The target is biglycan.

Target sequence: MMSCQAHCTYRLCLRTRVSGFPMVPPGQHEATATSGLPDLDALTPTYSAICPWWPATCVVSLKTVPKEISPDTTLLDLQNNGITELKKDDFKGLQHLYALVLVNNKISKIHPKAFSPLRKLQKLYISKNHLVEIPPNLPSSLVELRIHDNKIKKVSKAVFSGLKNMNCIEMGGNPLENSGFEPGAFDGLKLNYLRISEAKLTGIPKDLPETLNELHLDHNKIQAIELEDLLRYSKLYRLGLGHNHIRMIENGSLTFMPTLRELHLDNNKLAKVPPGLPDLKFLQVVYLHSNNITKVGINDFCPVGFGVKRAYYNGISLFNNPVPYWEVQPATFRCVTDRLAIQFGNYKK

Starting minibinder sequence: SSIIFFFRELISAIEEAGHSSRDVRDKLIEIVRRYRRLISSSGDSDDERDEIEKLALIIEIFLDETGGTPESLRRLRELLESLLDRAR

Backbone model:
Amino acid sequence: MMSCQAHCTYRLCLRTRVSGFPMVPPGQHEATATSGLPDLDALTPTYSAICPWWPATCVVSLKTVPKEISPDTTLLDLQNNGITELKKDDFKGLQHLYALVLVNNKISKIHPKAFSPLRKLQKLYISKNHLVEIPPNLPSSLVELRIHDNKIKKVSKAVFSGLKNMNCIEMGGNPLENSGFEPGAFDGLKLNYLRISEAKLTGIPKDLPETLNELHLDHNKIQAIELEDLLRYSKLYRLGLGHNHIRMIENGSLTFMPTLRELHLDNNKLAKVPPGLPDLKFLQVVYLHSNNITKVGINDFCPVGFGVKRAYYNGISLFNNPVPYWEVQPATFRCVTDRLAIQFGNYKK
Amino acid sequence: SSIIFFFRELISAIEEAGHSSRDVRDKLIEIVRRYRRLISSSGDSDDERDEIEKLALIIEIFLDETGGTPESLRRLRELLESLLDRAR
Repeated sequence: MMSCQAHCTYRLCLRTRVSGFPMVPPGQHEATATSGLPDLDALTPTYSAICPWWPATCVVSLKTVPKEISPDTTLLDLQNNGITELKKDDFKGLQHLYALVLVNNKISKIHPKAFSPLRKLQKLYISKNHLVEIPPNLPSSLVELRIHDNKIKKVSKAVFSGLKNMNCIEMGGNPLENSGFEPGAFDGLKLNYLRISEAKLTGIPKDLPETLNELHLDHNKIQAIELEDLLRYSKLYRLGLGHNHIRMIENGSLTFMPTLRELHLDNNKLAKVPPGLPDLKFLQVVYLHSNNITKVGINDFCPVGFGVKRAYYNGISLFNNPVPYWEVQPATFRCVTDRLAIQFGNYKK
Repeated sequence: SSIIFFFRELISAIEEAGHSSRDVRDKLIEIVRRYRRLISSSGDSDDERDEIEKLALIIEIFLDETGGTPESLRRLRELLESLLDRAR
């Protein structure tokens, strides 16, 4: 029935929607909800309103949010449409909405009260739009915000105020510079995960939440890690700094992250292995490939001596550096139990 | 890619189902939650993370709403196989 030439239908992606389809005439796009068995067809991709998973050859692009959305809706998926703005009443009555997906639209304007009806909203995916700012008045219920690939240059003070449940923010692919973060922009958040990749950062942001377990800053313009840059982030398990311009990591700077498990420093300008790796007792992964490392010291990765093995060391990459593998003493990796964890690769450079 | 592996693991769990749809439901929820954690820490592109997170979200909500009945799991498997074919 889903002929691209005959019909375009809304698919409400979730709630116990009984598929007793009213067939929508061409040019009408309504989400319907009835009680009963779930409509698994709502997961079928379409380019129409609610379930935009349909093949590209059958596309009806919405310019606005549909008017008649069932109030029982728990997930509203409007991905891959042409919506340009979110108006005051676009989500009126959707008090059960748990997740809102607006990825890949043309949204440049959001009314300050657009999200006010969404008292239970936990997930907002609004990546690949034309936003120049973080939306104001985000629901206090929000747990996860994905807003990558917009045009955001500034994170204003208090924009996240009251978001005590916020756990995850993905905001990479925005033209953010360090000066774009107003002092206090992240105050009050107990965030576990933050990704600000593919931006214009020249240094580690100073005022991110102390609660972070993961900080991903890959594909920026960071040139060095200075002594106190990481002082605030003592709870990190993963720090991603790949594809930056880092030439130097100051001695002592890594000691502020005693529980660090993964450190990604690949594709930088390092001339030597960063100091302090042996002191990171829980370190499992350190990527150093594609740098300018010319020598590796015998104590660069392992504590002095031939003590207890570090069974969890499972990813040390050094390939694509000037240092040839035969210049690295075997005792350098004396604490590593799985030698397959060590990746020298070719020594071309 | 990670999304292909995710689809295959979900399909395999449905196919290995024993006598209870509840056992399968709990296993599927566990797989979904594990992949969400893996993708959150991945260095993969933001687009791939978005697609996996959206799919994981849909599956979690679907299983919670339907209870993972045999009929619903059969339809979910068919959808997953269709999505896997298109991802290749």

Every verdict on binding here is computed from predicted structures, and neither the structures nor the verdicts are measured.

## Round 1: K54E and L79F

The starting design is our first template, the running best on which mutations are made. It has no reliable placement on biglycan, so its contacts are unknown. What happens with K54E in its helix 3 and L79F in helix 4?

Prediction: Affinity is expected to be lower, and the template stays. The mutant's placement is also uncertain, so contacts cannot explain the result.

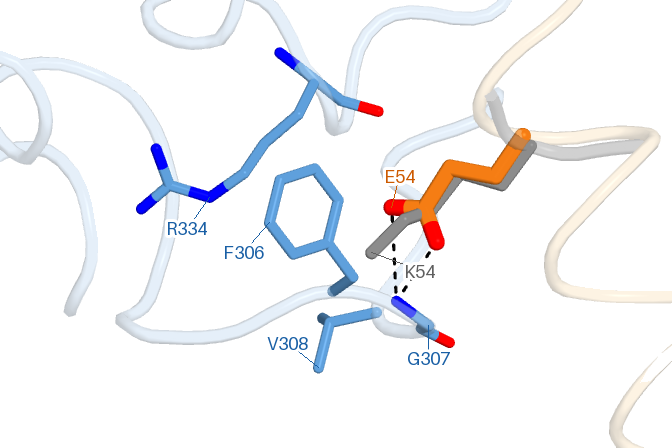
K54E near target F306, V308 and R334, with the old binder overlaid on the new pose; old side chains are gray, new ones orange and target residues blue. The close-ups each come from a single predicted structure, whose polar contacts are dashed; a bond that most other predictions lack is treated as absent in the text.

## Round 2: D46Q and E53R

Binder D46 and E53, both in helix 3, have no known partners. What if D46Q removes one negative charge and E53R reverses the other?

Prediction: The pair brings a predicted loss and is dropped. There is no dependable binding mode to interpret.

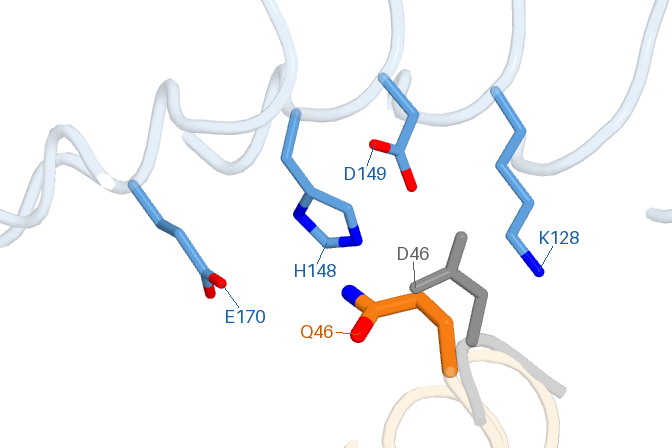
D46Q near target K128, H148 and D149, with the old binder overlaid on the new pose.

## Round 3: F62I and S72L

F62I removes an aromatic ring from helix 3, and S72L adds a hydrophobic side chain to helix 4. Neither original residue has established contacts. How does the exchange fare?

Prediction: Predicted affinity is about the same, and the binder still lacks a convincing position. The template is unchanged.

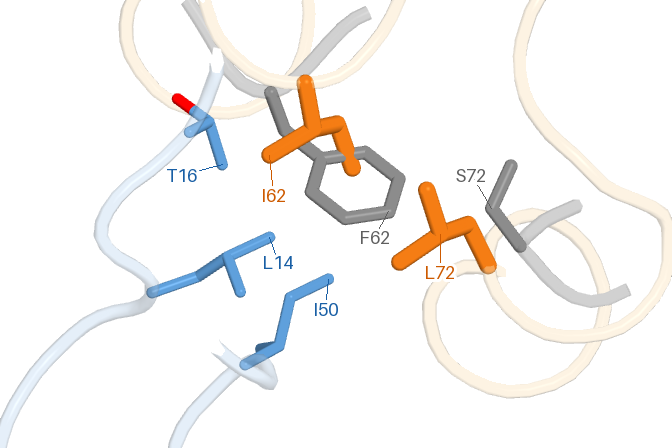
F62I and S72L with target L14, T16 and I50, the old binder overlaid on the new pose.

## Round 4: R49D and R86W

What about replacing two binder arginines of unknown contacts, through R49D in helix 3 and R86W in helix 4?

Prediction: There is no clear predicted gain or loss. Docking remains uncertain, and neither mutation is kept.

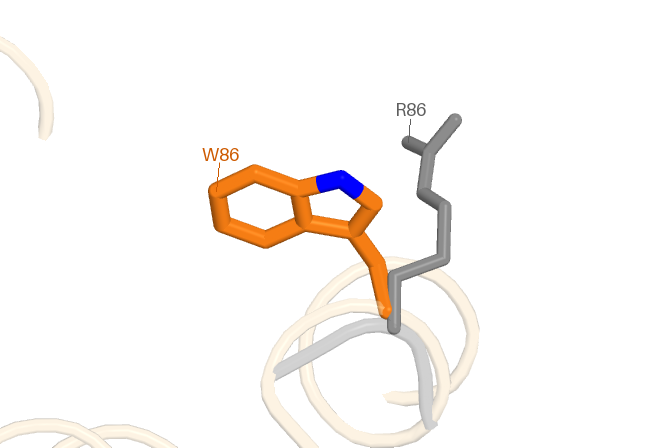
R86W, with the old binder overlaid on the new pose and no target residue near enough to draw.

## Round 5: D50S and L76M

D50S neutralizes an acid in helix 3, while L76M puts a more flexible side chain in helix 4. With no contacts to go on, which way does this pair move the design?

Prediction: The mutant is expected to be a weaker binder and is set aside. Its placement is too doubtful to suggest why.

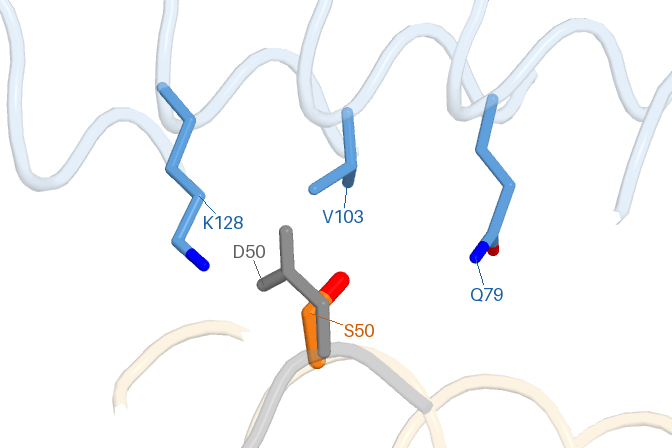
D50S near target Q79, V103 and K128, with the old binder overlaid on the new pose.

## Round 6: L57F

Binder L57, in helix 3, has no assigned partner either. What does the larger, aromatic side chain of L57F do?

Prediction: Predicted affinity is lower, so leucine stays. The ring may be too bulky, but without a trustworthy complex that is a guess.

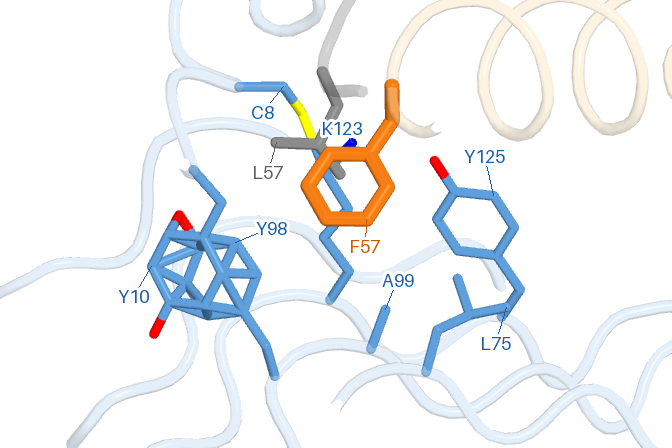
L57F with target L75, Y98, A99, K123 and Y125.

## Round 7: G43D and D64R

G43D puts an acid in the loop before helix 3, and D64R reverses a charge within that helix. Neither old residue has a known contact. What follows?

Prediction: This is a predicted gain, and both mutations enter the template. Contacts can now be read: binder R64 lies against target Y98, while binder D43 sits near the like charge of target D218. Arginine packs well on aromatic rings, and replacing glycine may stiffen the loop enough to offset some repulsion. Either mutation, or both, could be responsible.

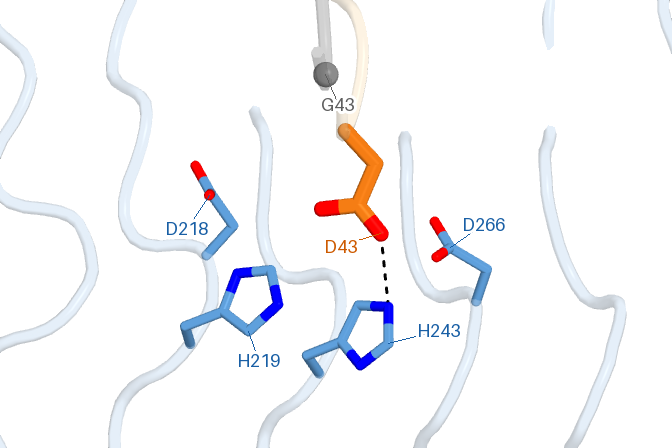
G43D with target D218, H219, H243 and D266.

## Round 8: R64S and R75Y

Binder R64 rests on target Y98, and binder R75, in helix 4, on target L37. How do R64S and R75Y compare?

Prediction: Predicted affinity falls, and both arginines stay. The binder shifts, with S64 finding no lasting partner and Y75 meeting target F21. Losing the packing on Y98 is a plausible cause, though the paired change cannot isolate it.

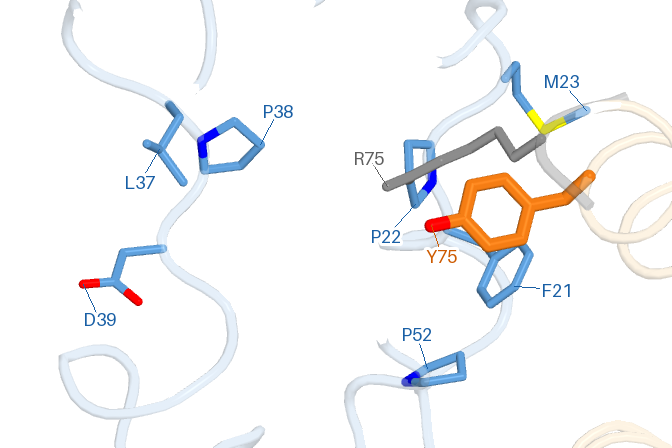
R75Y with target F21, P22, M23 and L37.

## Round 9: L79W and R86F

In helix 4, L79 touches target L40 and L43, while R86 lies along target P45, T46 and I50. What comes of making both aromatic with L79W and R86F?

Prediction: A weaker binder is expected, so the template holds. In the altered pose, W79 retains only target L40, and F86 has no consistent contact. The rigid rings may fit this surface less well than the side chains they replace.

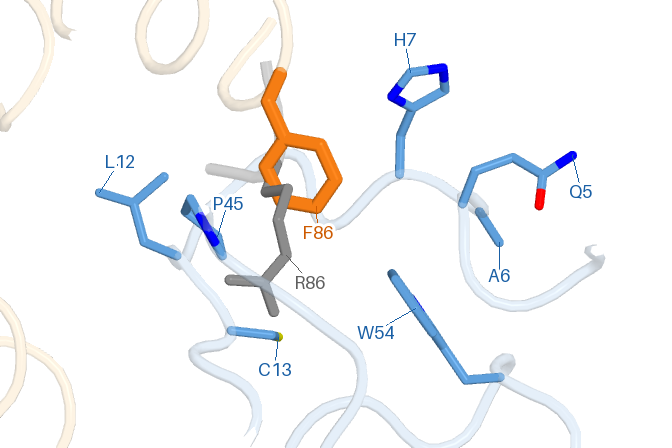
R86F with target H7, L12, P45 and W54.

## Round 10: D46S

Binder D46, early in helix 3, presses against target H148, close to the target acids D149 and E198. What is the effect of D46S?

Prediction: Predicted affinity is higher, and D46S is carried forward. The serine hydrogen-bonds to target D149, so a small neutral donor probably turns repulsion into attraction. The binder also moves: its L79 picks up target I50, and its L83 leaves target P45.

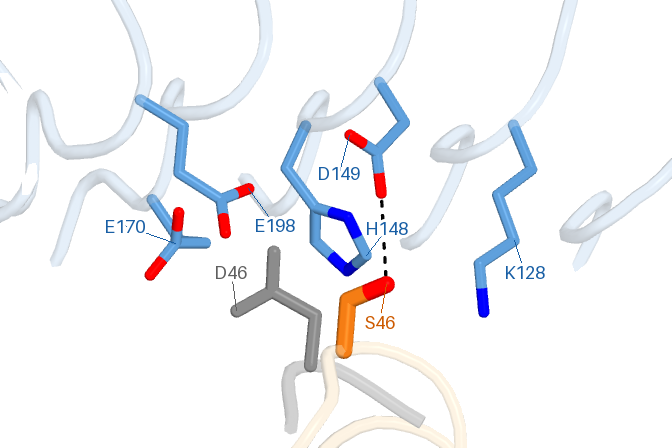
D46S with target K128, H148, D149 and E198.

## Round 11: S41G

Binder S41, in helix 2, hydrogen-bonds to target R238. What happens when S41G takes its side chain away?

Prediction: Expected affinity holds roughly level, and the template keeps serine. Glycine only grazes target H216, R238 and H264. As the pose adjusts, binder D43 gains contact with target H219, and binder L79 loses target I50. The hydrogen bond appears dispensable, or else the rearrangement makes up for it.

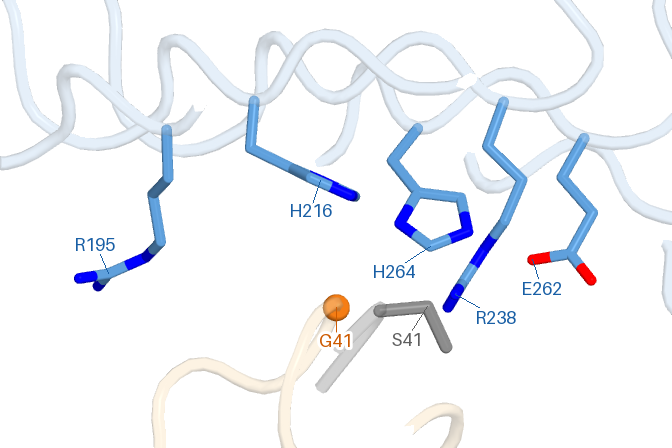
S41G with target H216, R238 and H264.

## Round 12: I61V and E65D

In helix 3, I61 contacts target L75 and Y98, and E65 contacts target T74. I61V and E65D each trim one carbon. Where does that leave the design?

Prediction: It is expected to be a stronger binder and becomes the template. The pose changes, with V61 keeping Y98 but giving up L75, and D65 adding a hydrogen bond to its contact with T74. The shorter acid may be better placed to meet the threonine hydroxyl, although the two mutations' effects cannot be separated.

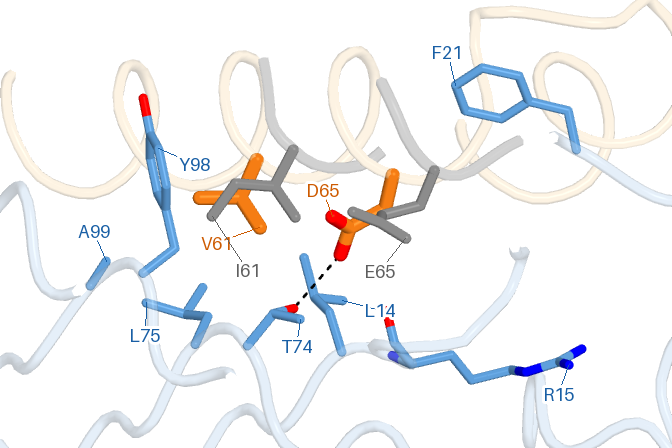
I61V and E65D with target T74, L75, Y98 and A99.

## Round 13: R37F

Binder R37, in helix 2, forms a salt bridge with target E262. It also lies against the like-charged target R238 and shares a backbone hydrogen bond with it. How does the uncharged ring of R37F do here?

Prediction: The predicted loss is large, and arginine stays. F37 touches target E214 and R238, but the salt bridge and backbone bond are gone. The binder moves, and although its V61 gains target L75, its S40 and S41 lose hydrogen bonds to target R238 and its D43 loses one to target H243. R37 probably holds this whole polar network in position.

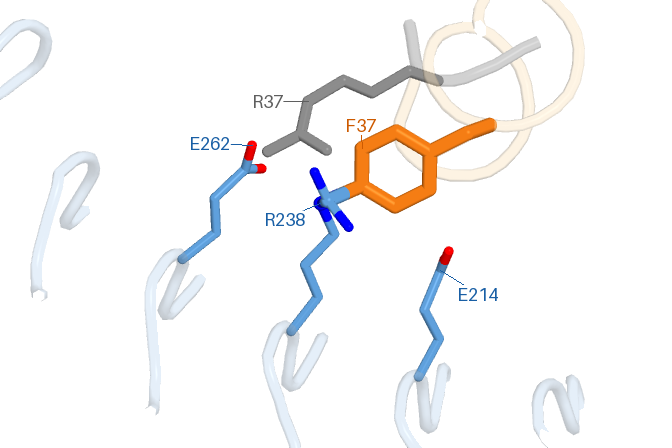
R37F with target E214, R238 and E262.

## Round 14: R37F and L79Y

In the template, R37 engages target E262 and R238, while L79 now has no stable target contact. What if R37F is combined with L79Y?

Prediction: Predicted affinity is lower than the template's, and the pair is discarded. In a shifted pose, F37 lies against target H216, R238, E262 and H264, and Y79 reaches target L40. Binder S40 and S41 again lose their hydrogen bonds to R238, and S40 trades packing on target Y193 for R195.

Meanwhile, binder R49 gains a salt bridge to target E198, and binder D50 settles against target K128. The predicted loss is smaller than with R37F alone, so L79Y and the contacts that come with it may partly compensate.

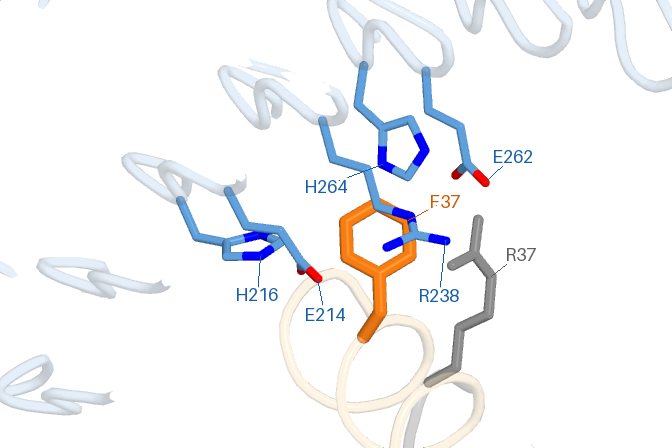
R37F with target E214, H216, R238, E262 and H264.

## What biglycan wants from a binder

The best design is the round 12 template, carrying G43D, D46S, I61V, D64R and E65D. It shows a large predicted gain over the start and has a confidently modelled interface.

Final sequence: SSIIFFFRELISAIEEAGHSSRDVRDKLIEIVRRYRRLISSSDDSSDERDEIEKLALIIEVFLRDTGGTPESLRRLRELLESLLDRAR

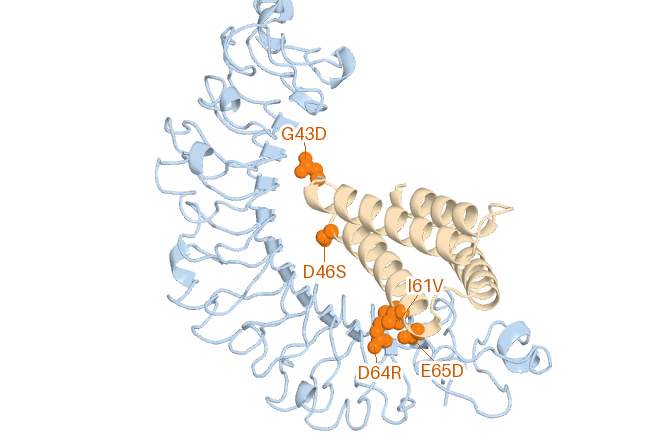
The final complex, with biglycan pale blue, the binder pale orange and side chains that differ from the start as orange spheres.

The predictions favor a largely polar interface built from binder helices 2 and 3. On helix 2, the clearest preference is for arginine at 37, paired with target E262. Binder R36 forms a salt bridge with target E144, and binder S40 and S41 hydrogen-bond to target R238, though S41 tolerates glycine.

On helix 3, they favor a small neutral donor at 46, bonding to target K128 and D149. Complementary charges follow: binder D47 and D50 pair with target K128, and binder E53, K54 and E60 with target R146, D77 and K123 respectively. These pairs appear in the final model but are not tested individually.

Farther along, leucine is preferred to phenylalanine at 57, where it sits among target L75, A99, K123 and Y125. Binder I58 covers target L12, binder V61 and R64 rest on target Y98, and the short acid D65 bonds to target T74. The support for V61, R64 and D65, like that for the loop's D43, comes from paired mutations.

The predictions argue against phenylalanine in place of binder R37, aspartate at 46 beside the target's acids, and stripping R64 and R75 together. Added aromatic bulk brings no predicted gain in any variant tried.